The target is the bacterial large ribosomal subunit protein bL12: MADLKKFAEELVNLTVKEVNELAKILKEEYGIEPAAAAVAVAAPAAADAAPAAAEKTSFDVILKNAGGQKLQIVKLVKDLTGLGLKEAKAVVDAAPGPVKEGVSKEEAENIKKTLEESGAEVELK

The starting binder was a 122-residue nanobody: QVQLVESGGGSVQPGESLRLSCQASGRISSFAGMAWYRQAPGKQRELVARISRSGYTYYGDSAWGRFTISRDNTRNTVYLQMTSLNVEDTAVYYCNGEKYKNDNDLDPVYYWGRGTQVTVSS

Modelled complex:
Amino acid sequence: MADLKKFAEELVNLTVKEVNELAKILKEEYGIEPAAAAVAVAAPAAADAAPAAAEKTSFDVILKNAGGQKLQIVKLVKDLTGLGLKEAKAVVDAAPGPVKEGVSKEEAENIKKTLEESGAEVELK
Amino acid sequence: QVQLVESGGGSVQPGESLRLSCQASGRISSFAGMAWYRQAPGKQRELVARISRSGYTYYGDSAWGRFTISRDNTRNTVYLQMTSLNVEDTAVYYCNGEKYKNDNDLDPVYYWGRGTQVTVSS
């Protein structure tokens, strides 16, 4: 085991851009996705989430503010809604407004968390 | 170089169901999203359904409530389950894949299959 300490130092010194590029390489070359996306793929089939959502009515995810990383937020909204790029950008530009409506509590909280991790301000109703 | 091949089209009667498949030569997980479009004679190509990389779906007005898009990353295949078909659903159905051109902008690159014919007639 050579220089794990050296590797750790290099890792913490990466810029945000370099971290994003590394994540993209891992995803594209090795099939490794962020834990939230991997959990979402495994979890959406889980029946447990559906029963809880059925008792409470649907939730709406409201984007209040895209924050300082608008390009990233547009990409996330596109992925989270299945919309085309133009439509997703329009949703972000129209903030405050709904991103996703009529989803389960668990799905709404996951979406909110994902957007907030990229700097957006999100409210569930 | 990436190829998308549709299958499962054919002739059916009104009210019947049909499942379309789209097989990719590369990994479908590399696409930012995948979709089904259709083009009826004399009409513009229109979106039927879209599925994002994370599995979220969006349906065009013509598909709402009747069609379901799904994806199997293990088989590199995207499906369109069509139910309650009517004559107006007669069209060539195209599989579509979307990738980002680069990280610095939002310009997509689209990949299209050759299409599969769906005909609904009595």

The site comprised the target's helical residues Leu71, Val74, Lys75, Lys78 to Thr81 and Leu85, the loop from Gly82 to Gly84, and Lys100 on a strand. Numbering runs sequentially along each chain, without an antibody scheme.

All structures and effects on binding described here came from a prediction model, and none was measured in a laboratory. Each mutant was built on the working design, the best so far, and compared with it. The starting nanobody had no reliable predicted placement on the target.

## Mutant 1

The binder received threonine in place of Ser52, aspartate in place of Tyr100 and arginine in place of Leu106, none of which had established contacts. This mutant ranked lower. Its placement remained uncertain, so contacts could not explain the drop.

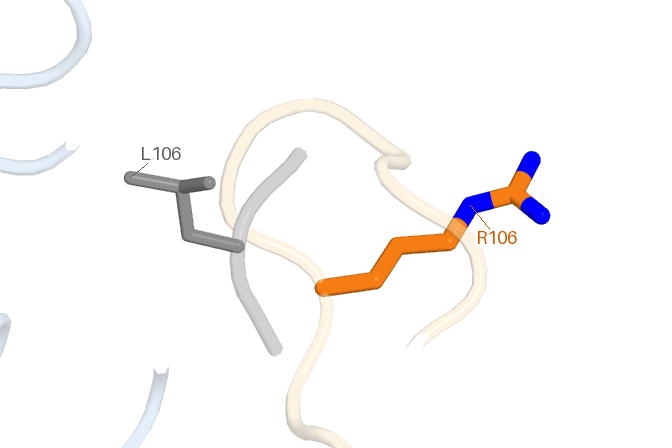
Arginine in place of Leu106, with old side chains gray, new ones orange and target residues blue in the close-ups, though none lies near enough to draw here. Only one of the repeated predictions is pictured each time, with dashes for its possible hydrogen bonds; a bond that most other predictions lack is treated as absent in the text.

## Mutant 2

Valine went in place of Tyr56 in CDR2, with arginine in place of Lys101 and serine in place of Asp105 in CDR3. The old residues had no dependable contacts.

The trio ranked higher and became the working design, now with a defined position on the target. Val56 rested against target Leu80 and Thr81, Ser105 grazed target Leu71 and Lys75, and Arg101 had no consistent partner. A compact hydrophobic side chain may suit the surface beside Leu80, but no replacement was tested alone.

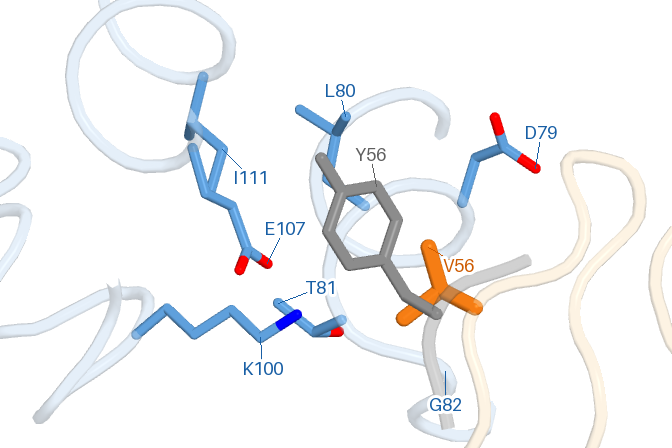
Valine in place of Tyr56, with target Asp79, Leu80, Thr81 and Gly82.

## Mutant 3

Aspartate was tried alone in place of Tyr100, a CDR3 residue that lay against target Lys75 and Leu85. The ranking fell sharply, and the binder's placement became unreliable. A negative charge near lysine sounds attractive, but much of lysine is hydrocarbon, and short, charged aspartate probably could not cover it or the leucine as a ring did.

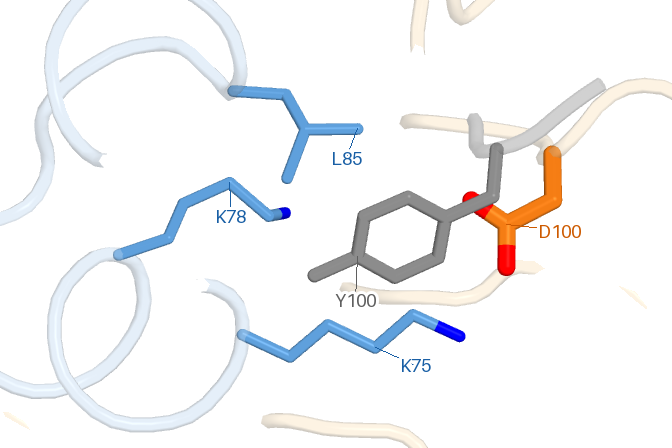
Aspartate in place of Tyr100, with target Lys75, Lys78 and Leu85.

## Mutant 4

The only replacement was tyrosine in place of Arg50, which leaned from CDR2 onto target Leu83 and Gly84. It ranked far lower, with no dependable docking. Arginine's flexible reach and hydrogen-bond donors may suit this target loop better than a rigid ring.

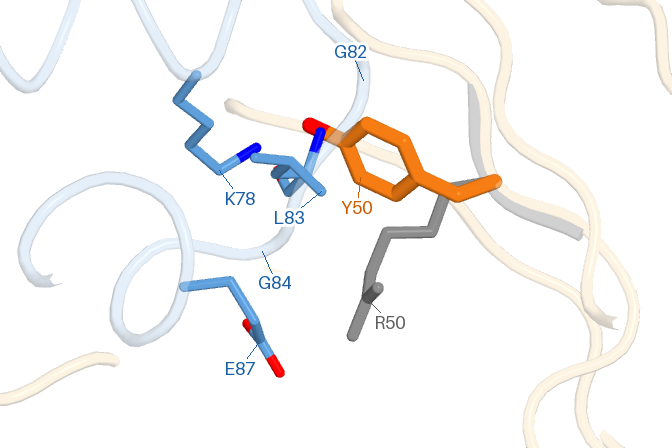
Tyrosine in place of Arg50, with target Lys78, Gly82, Leu83 and Gly84.

## Mutant 5

CDR2 took glutamine in place of Arg50, glutamate in place of Val56 and histidine in place of Tyr58. Together, the old residues covered the target from Leu80 to Gly84, with Tyr58 on Gly82 and Leu83. Much lower in rank, this mutant had no settled position. Shorter side chains at 50 and 58, or a charge beside target Leu80, could each have spoiled the fit.

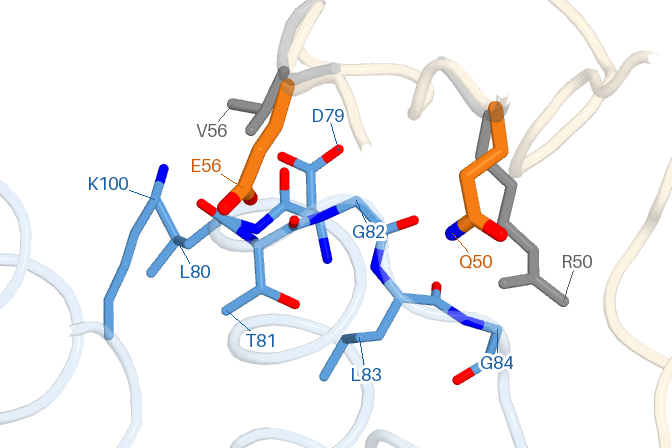
Glutamate in place of Val56 and glutamine in place of Arg50, with target Asp79 through Gly84.

## Mutant 6

This binder carried tyrosine in place of Ser52, valine in place of Glu98 and asparagine in place of Leu106. Ser52 had hydrogen-bonded to target Asp79. Glu98 had formed a salt bridge with target Lys78 and a hydrogen bond to the Leu85 backbone, while Leu106 had covered target Leu71, Val74 and Lys75.

The result ranked far lower and could not be placed reliably. Each replacement abandoned a chemical match, so no single culprit emerged.

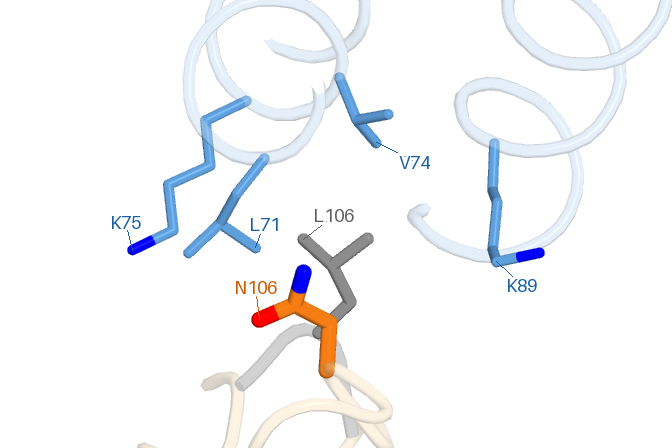
Asparagine in place of Leu106, with target Leu71, Val74 and Lys75.

## Mutant 7

Methionine went in place of Glu98, the partner of target Lys78, and isoleucine in place of Leu106, on the patch around target Val74. A steep drop in rank followed, leaving the docking uncertain. Methionine cannot form a salt bridge, and isoleucine branches closer to the backbone than leucine; either difference might have mattered.

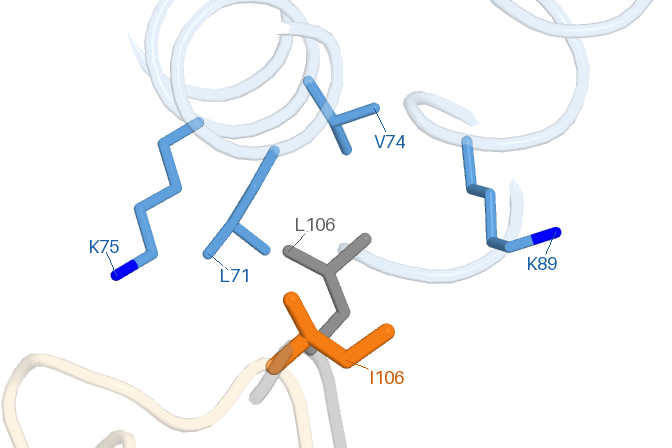
Isoleucine in place of Leu106, with target Leu71, Val74 and Lys75.

## Mutant 8

Here the binder had arginine in place of Ser52, which bonded to target Asp79, and phenylalanine in place of Tyr100, which touched target Lys75 and Leu85. The pair ranked much lower, without a trustworthy placement. Arginine complements aspartate in charge but may have been too long for so close a contact. Losing the tyrosine hydroxyl could also have contributed.

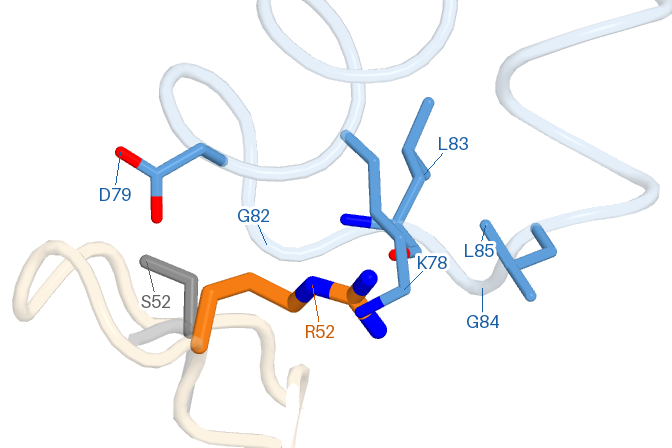
Arginine in place of Ser52, with target Lys78, Asp79 and Gly82.

## Mutant 9

Tyrosine went in place of both Gly33 in CDR1, which skimmed target Lys78, and Ser54 in CDR2, which hydrogen-bonded to target Asp79. This mutant landed far lower in the ranking, its position unresolved. Either ring may have crowded a spot where the chains came close.

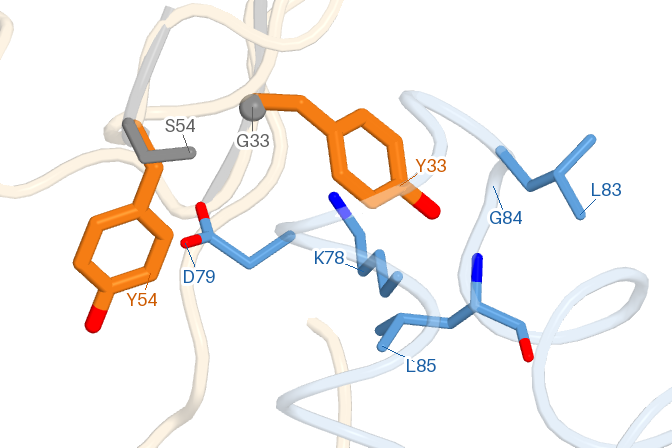
Tyrosine in place of Ser54 and Gly33, with target Lys78 and Asp79.

## Mutant 10

Tyrosine in place of Gly33 came with lysine in place of Ser52 and leucine in place of Glu98. The old residues had met target Lys78, Asp79 and Leu85. The combination ranked far lower, and no clear complex emerged. Added bulk and the missing salt bridge were both plausible causes.

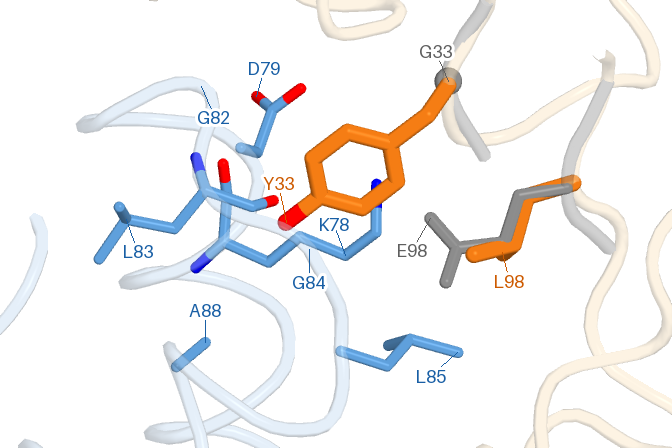
Leucine in place of Glu98 and tyrosine in place of Gly33, with target Lys78, Asp79 and Leu85.

## Mutant 11

The binder took valine in place of Ser52, beside target Asp79, and aspartate in place of Tyr100, against target Lys75 and Leu85. It ranked much lower, with doubtful docking. Valine lacks serine's hydrogen-bonding hydroxyl, but this aspartate had already caused a large drop alone, so little could be concluded about position 52.

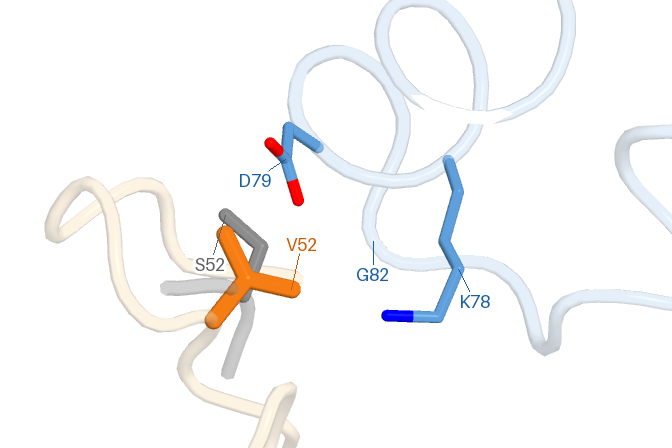
Valine in place of Ser52, with target Lys78, Asp79 and Gly82.

## Mutant 12

Leucine in place of Val56, which touched target Leu80 and Thr81, was paired with lysine in place of the binder's Tyr100, which touched target Lys75 and Leu85. The ranking plunged and the placement became unclear. The new lysine may have repelled target Lys75, or leucine may have overfilled valine's spot.

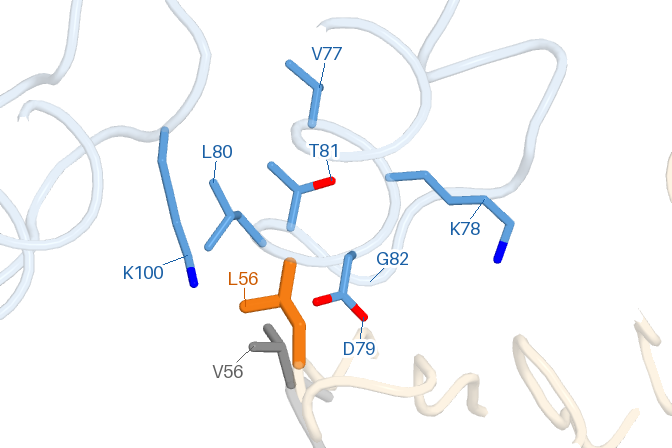
Leucine in place of Val56, with target Asp79, Leu80, Thr81 and Gly82.

## Mutant 13

Leucine went in place of Pro108, a CDR3 residue resting on target Leu85. This mutant ranked far higher and took over as the working design.

Leu108 kept that partner, and the binder's Ser105 gained a backbone hydrogen bond to target Lys75. Some contacts disappeared: binder Ala32's backbone bond to target Lys78, Arg50's contact with target Gly84, and Tyr100's with target Leu85. Leucine probably offered a better hydrophobic fit, and removing proline's constraint may have let the loop resettle.

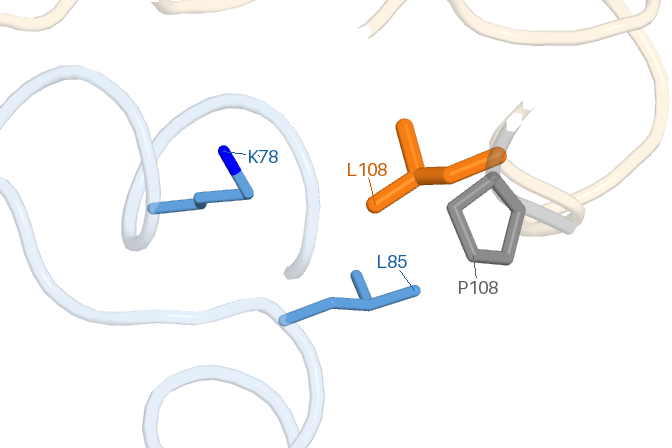
Leucine in place of Pro108, with target Lys78 and Leu85.

## Mutant 14

The replacements were glycine in place of Ser54, aspartate in place of Tyr58 and aspartate in place of Asn104. Ser54 had bonded to target Asp79, Tyr58 had covered target Gly82 and Leu83, and Asn104 had brushed target Leu71.

The mutant ranked lower. Gly54 only grazed Asp79, Asp58 had no lasting contact, and Asp104 still brushed Leu71. Binder Ser52 and Arg53 each lost a hydrogen bond to Asp79, and Arg50 left Leu83. New contacts from Arg53 to Asp79 and Val56 to Gly82 apparently did not compensate for this loosening of CDR2.

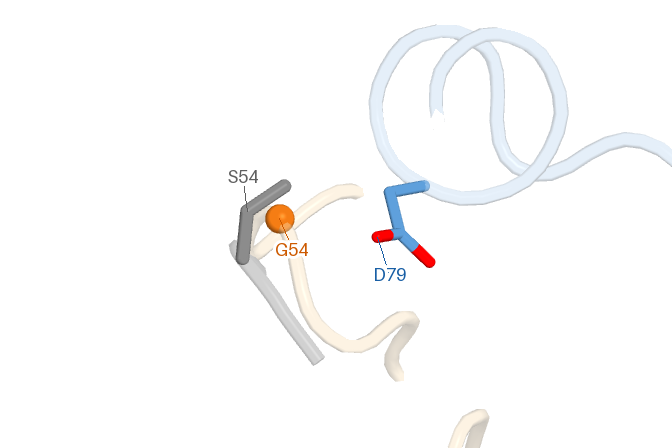
Glycine in place of Ser54, with target Asp79.

## Mutant 15

CDR3 received proline in place of Ser105, whose backbone bonded to target Lys75, and phenylalanine in place of Leu106, which touched target Leu71, Val74, Lys75 and Leu85. They ranked far lower, leaving no reliable placement. Proline may have distorted the loop, or the ring may have fitted leucine's space poorly.

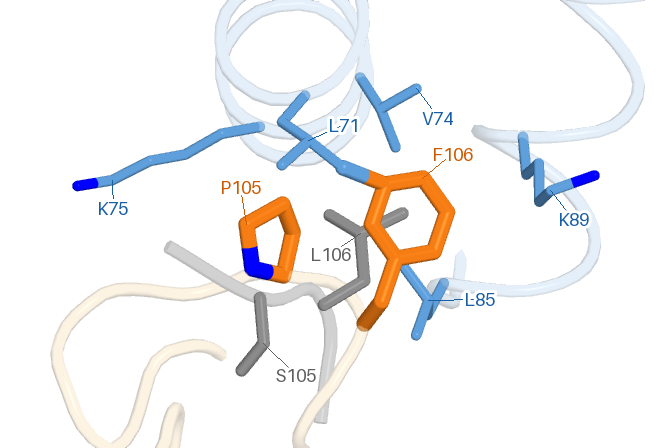
Phenylalanine in place of Leu106 and proline in place of Ser105, with target Leu71, Val74, Lys75 and Leu85.

## Mutant 16

Alanine went in place of Gly33, by now without a consistent contact, and glutamine in place of Arg53, whose backbone bonded to target Asp79. Ranking higher, this pair was carried into the working design.

Ala33 lightly touched target Lys78, and Gln53 preserved the backbone bond, which needs no particular side chain. The binder's Arg50 now sat near target Lys78, a potentially repulsive pairing. These contacts did not clearly explain the gain.

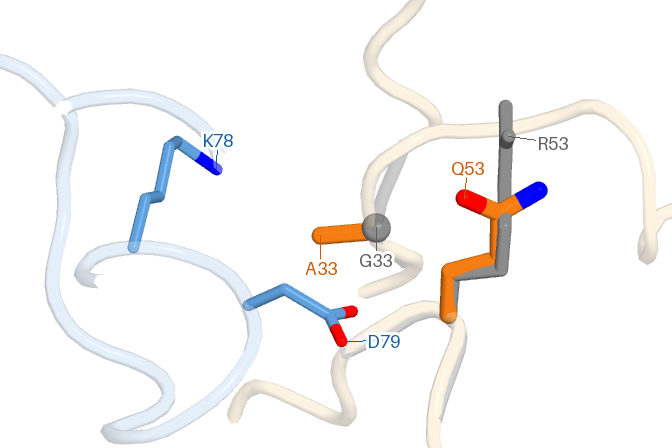
Glutamine in place of Arg53 and alanine in place of Gly33, with target Lys78 and Asp79.

## Mutant 17

The binder had glutamate in place of Ala33, at the edge of target Lys78, and tyrosine in place of Asp103, whose backbone bonded to target Lys75. It ranked much lower and lost its defined position. Glutamate may have been too large, or removing a negative charge near Lys75 may have hurt.

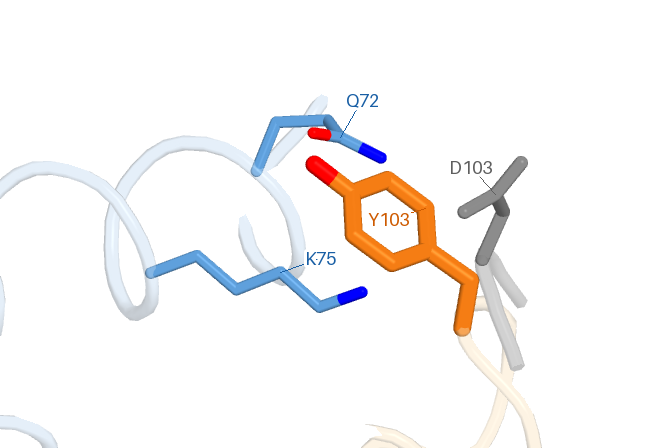
Tyrosine in place of Asp103, with target Gln72 and Lys75.

## What the target wants

The best design was mutant 16: QVQLVESGGGSVQPGESLRLSCQASGRISSFAAMAWYRQAPGKQRELVARISQSGVTYYGDSAWGRFTISRDNTRNTVYLQMTSLNVEDTAVYYCNGEKYRNDNSLDLVYYWGRGTQVTVSS

It carried Ala33, Gln53, Val56, Arg101, Ser105 and Leu108 and ranked far higher than the start, though its predicted interface was only moderately certain.

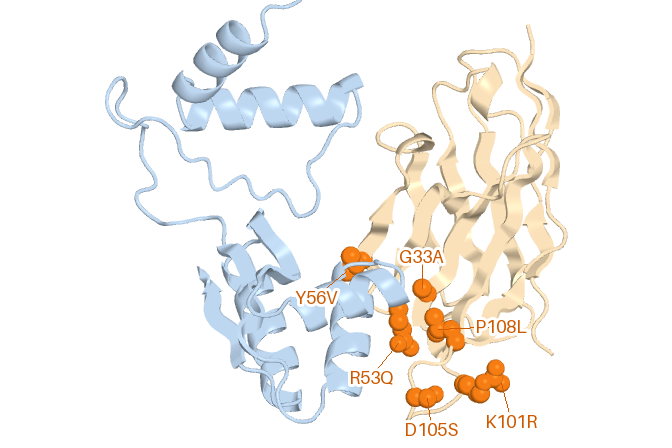
The final complex, with the target pale blue, the binder pale orange and side chains that differ from the start as orange spheres.

In CDR2, the predictions favored small hydrogen-bonding serines at 52 and 54 around target Asp79, supported by the backbone of 53. They also favored compact Val56 against target Leu80 and Thr81, with Tyr58 and long, flexible Arg50 along target Gly82 and Leu83.

In CDR3, they favored leucines at 106 and 108 over the hydrophobic patch of target Leu71, Val74 and Leu85, and acidic Glu98 opposite target Lys78. Target Lys75 was held by the binder's Tyr100 and by backbone hydrogen bonds from 102, 103 and 105.

The firmest lessons came from single replacements: prefer leucine to proline at 108, and avoid tyrosine at 50 and aspartate at 100. More tentatively, since these changes came in groups, the predictions argued against bulk at 33, 52 and 54, removing the charge at 98, proline at 105, and swapping out Leu106, even for another hydrophobic residue.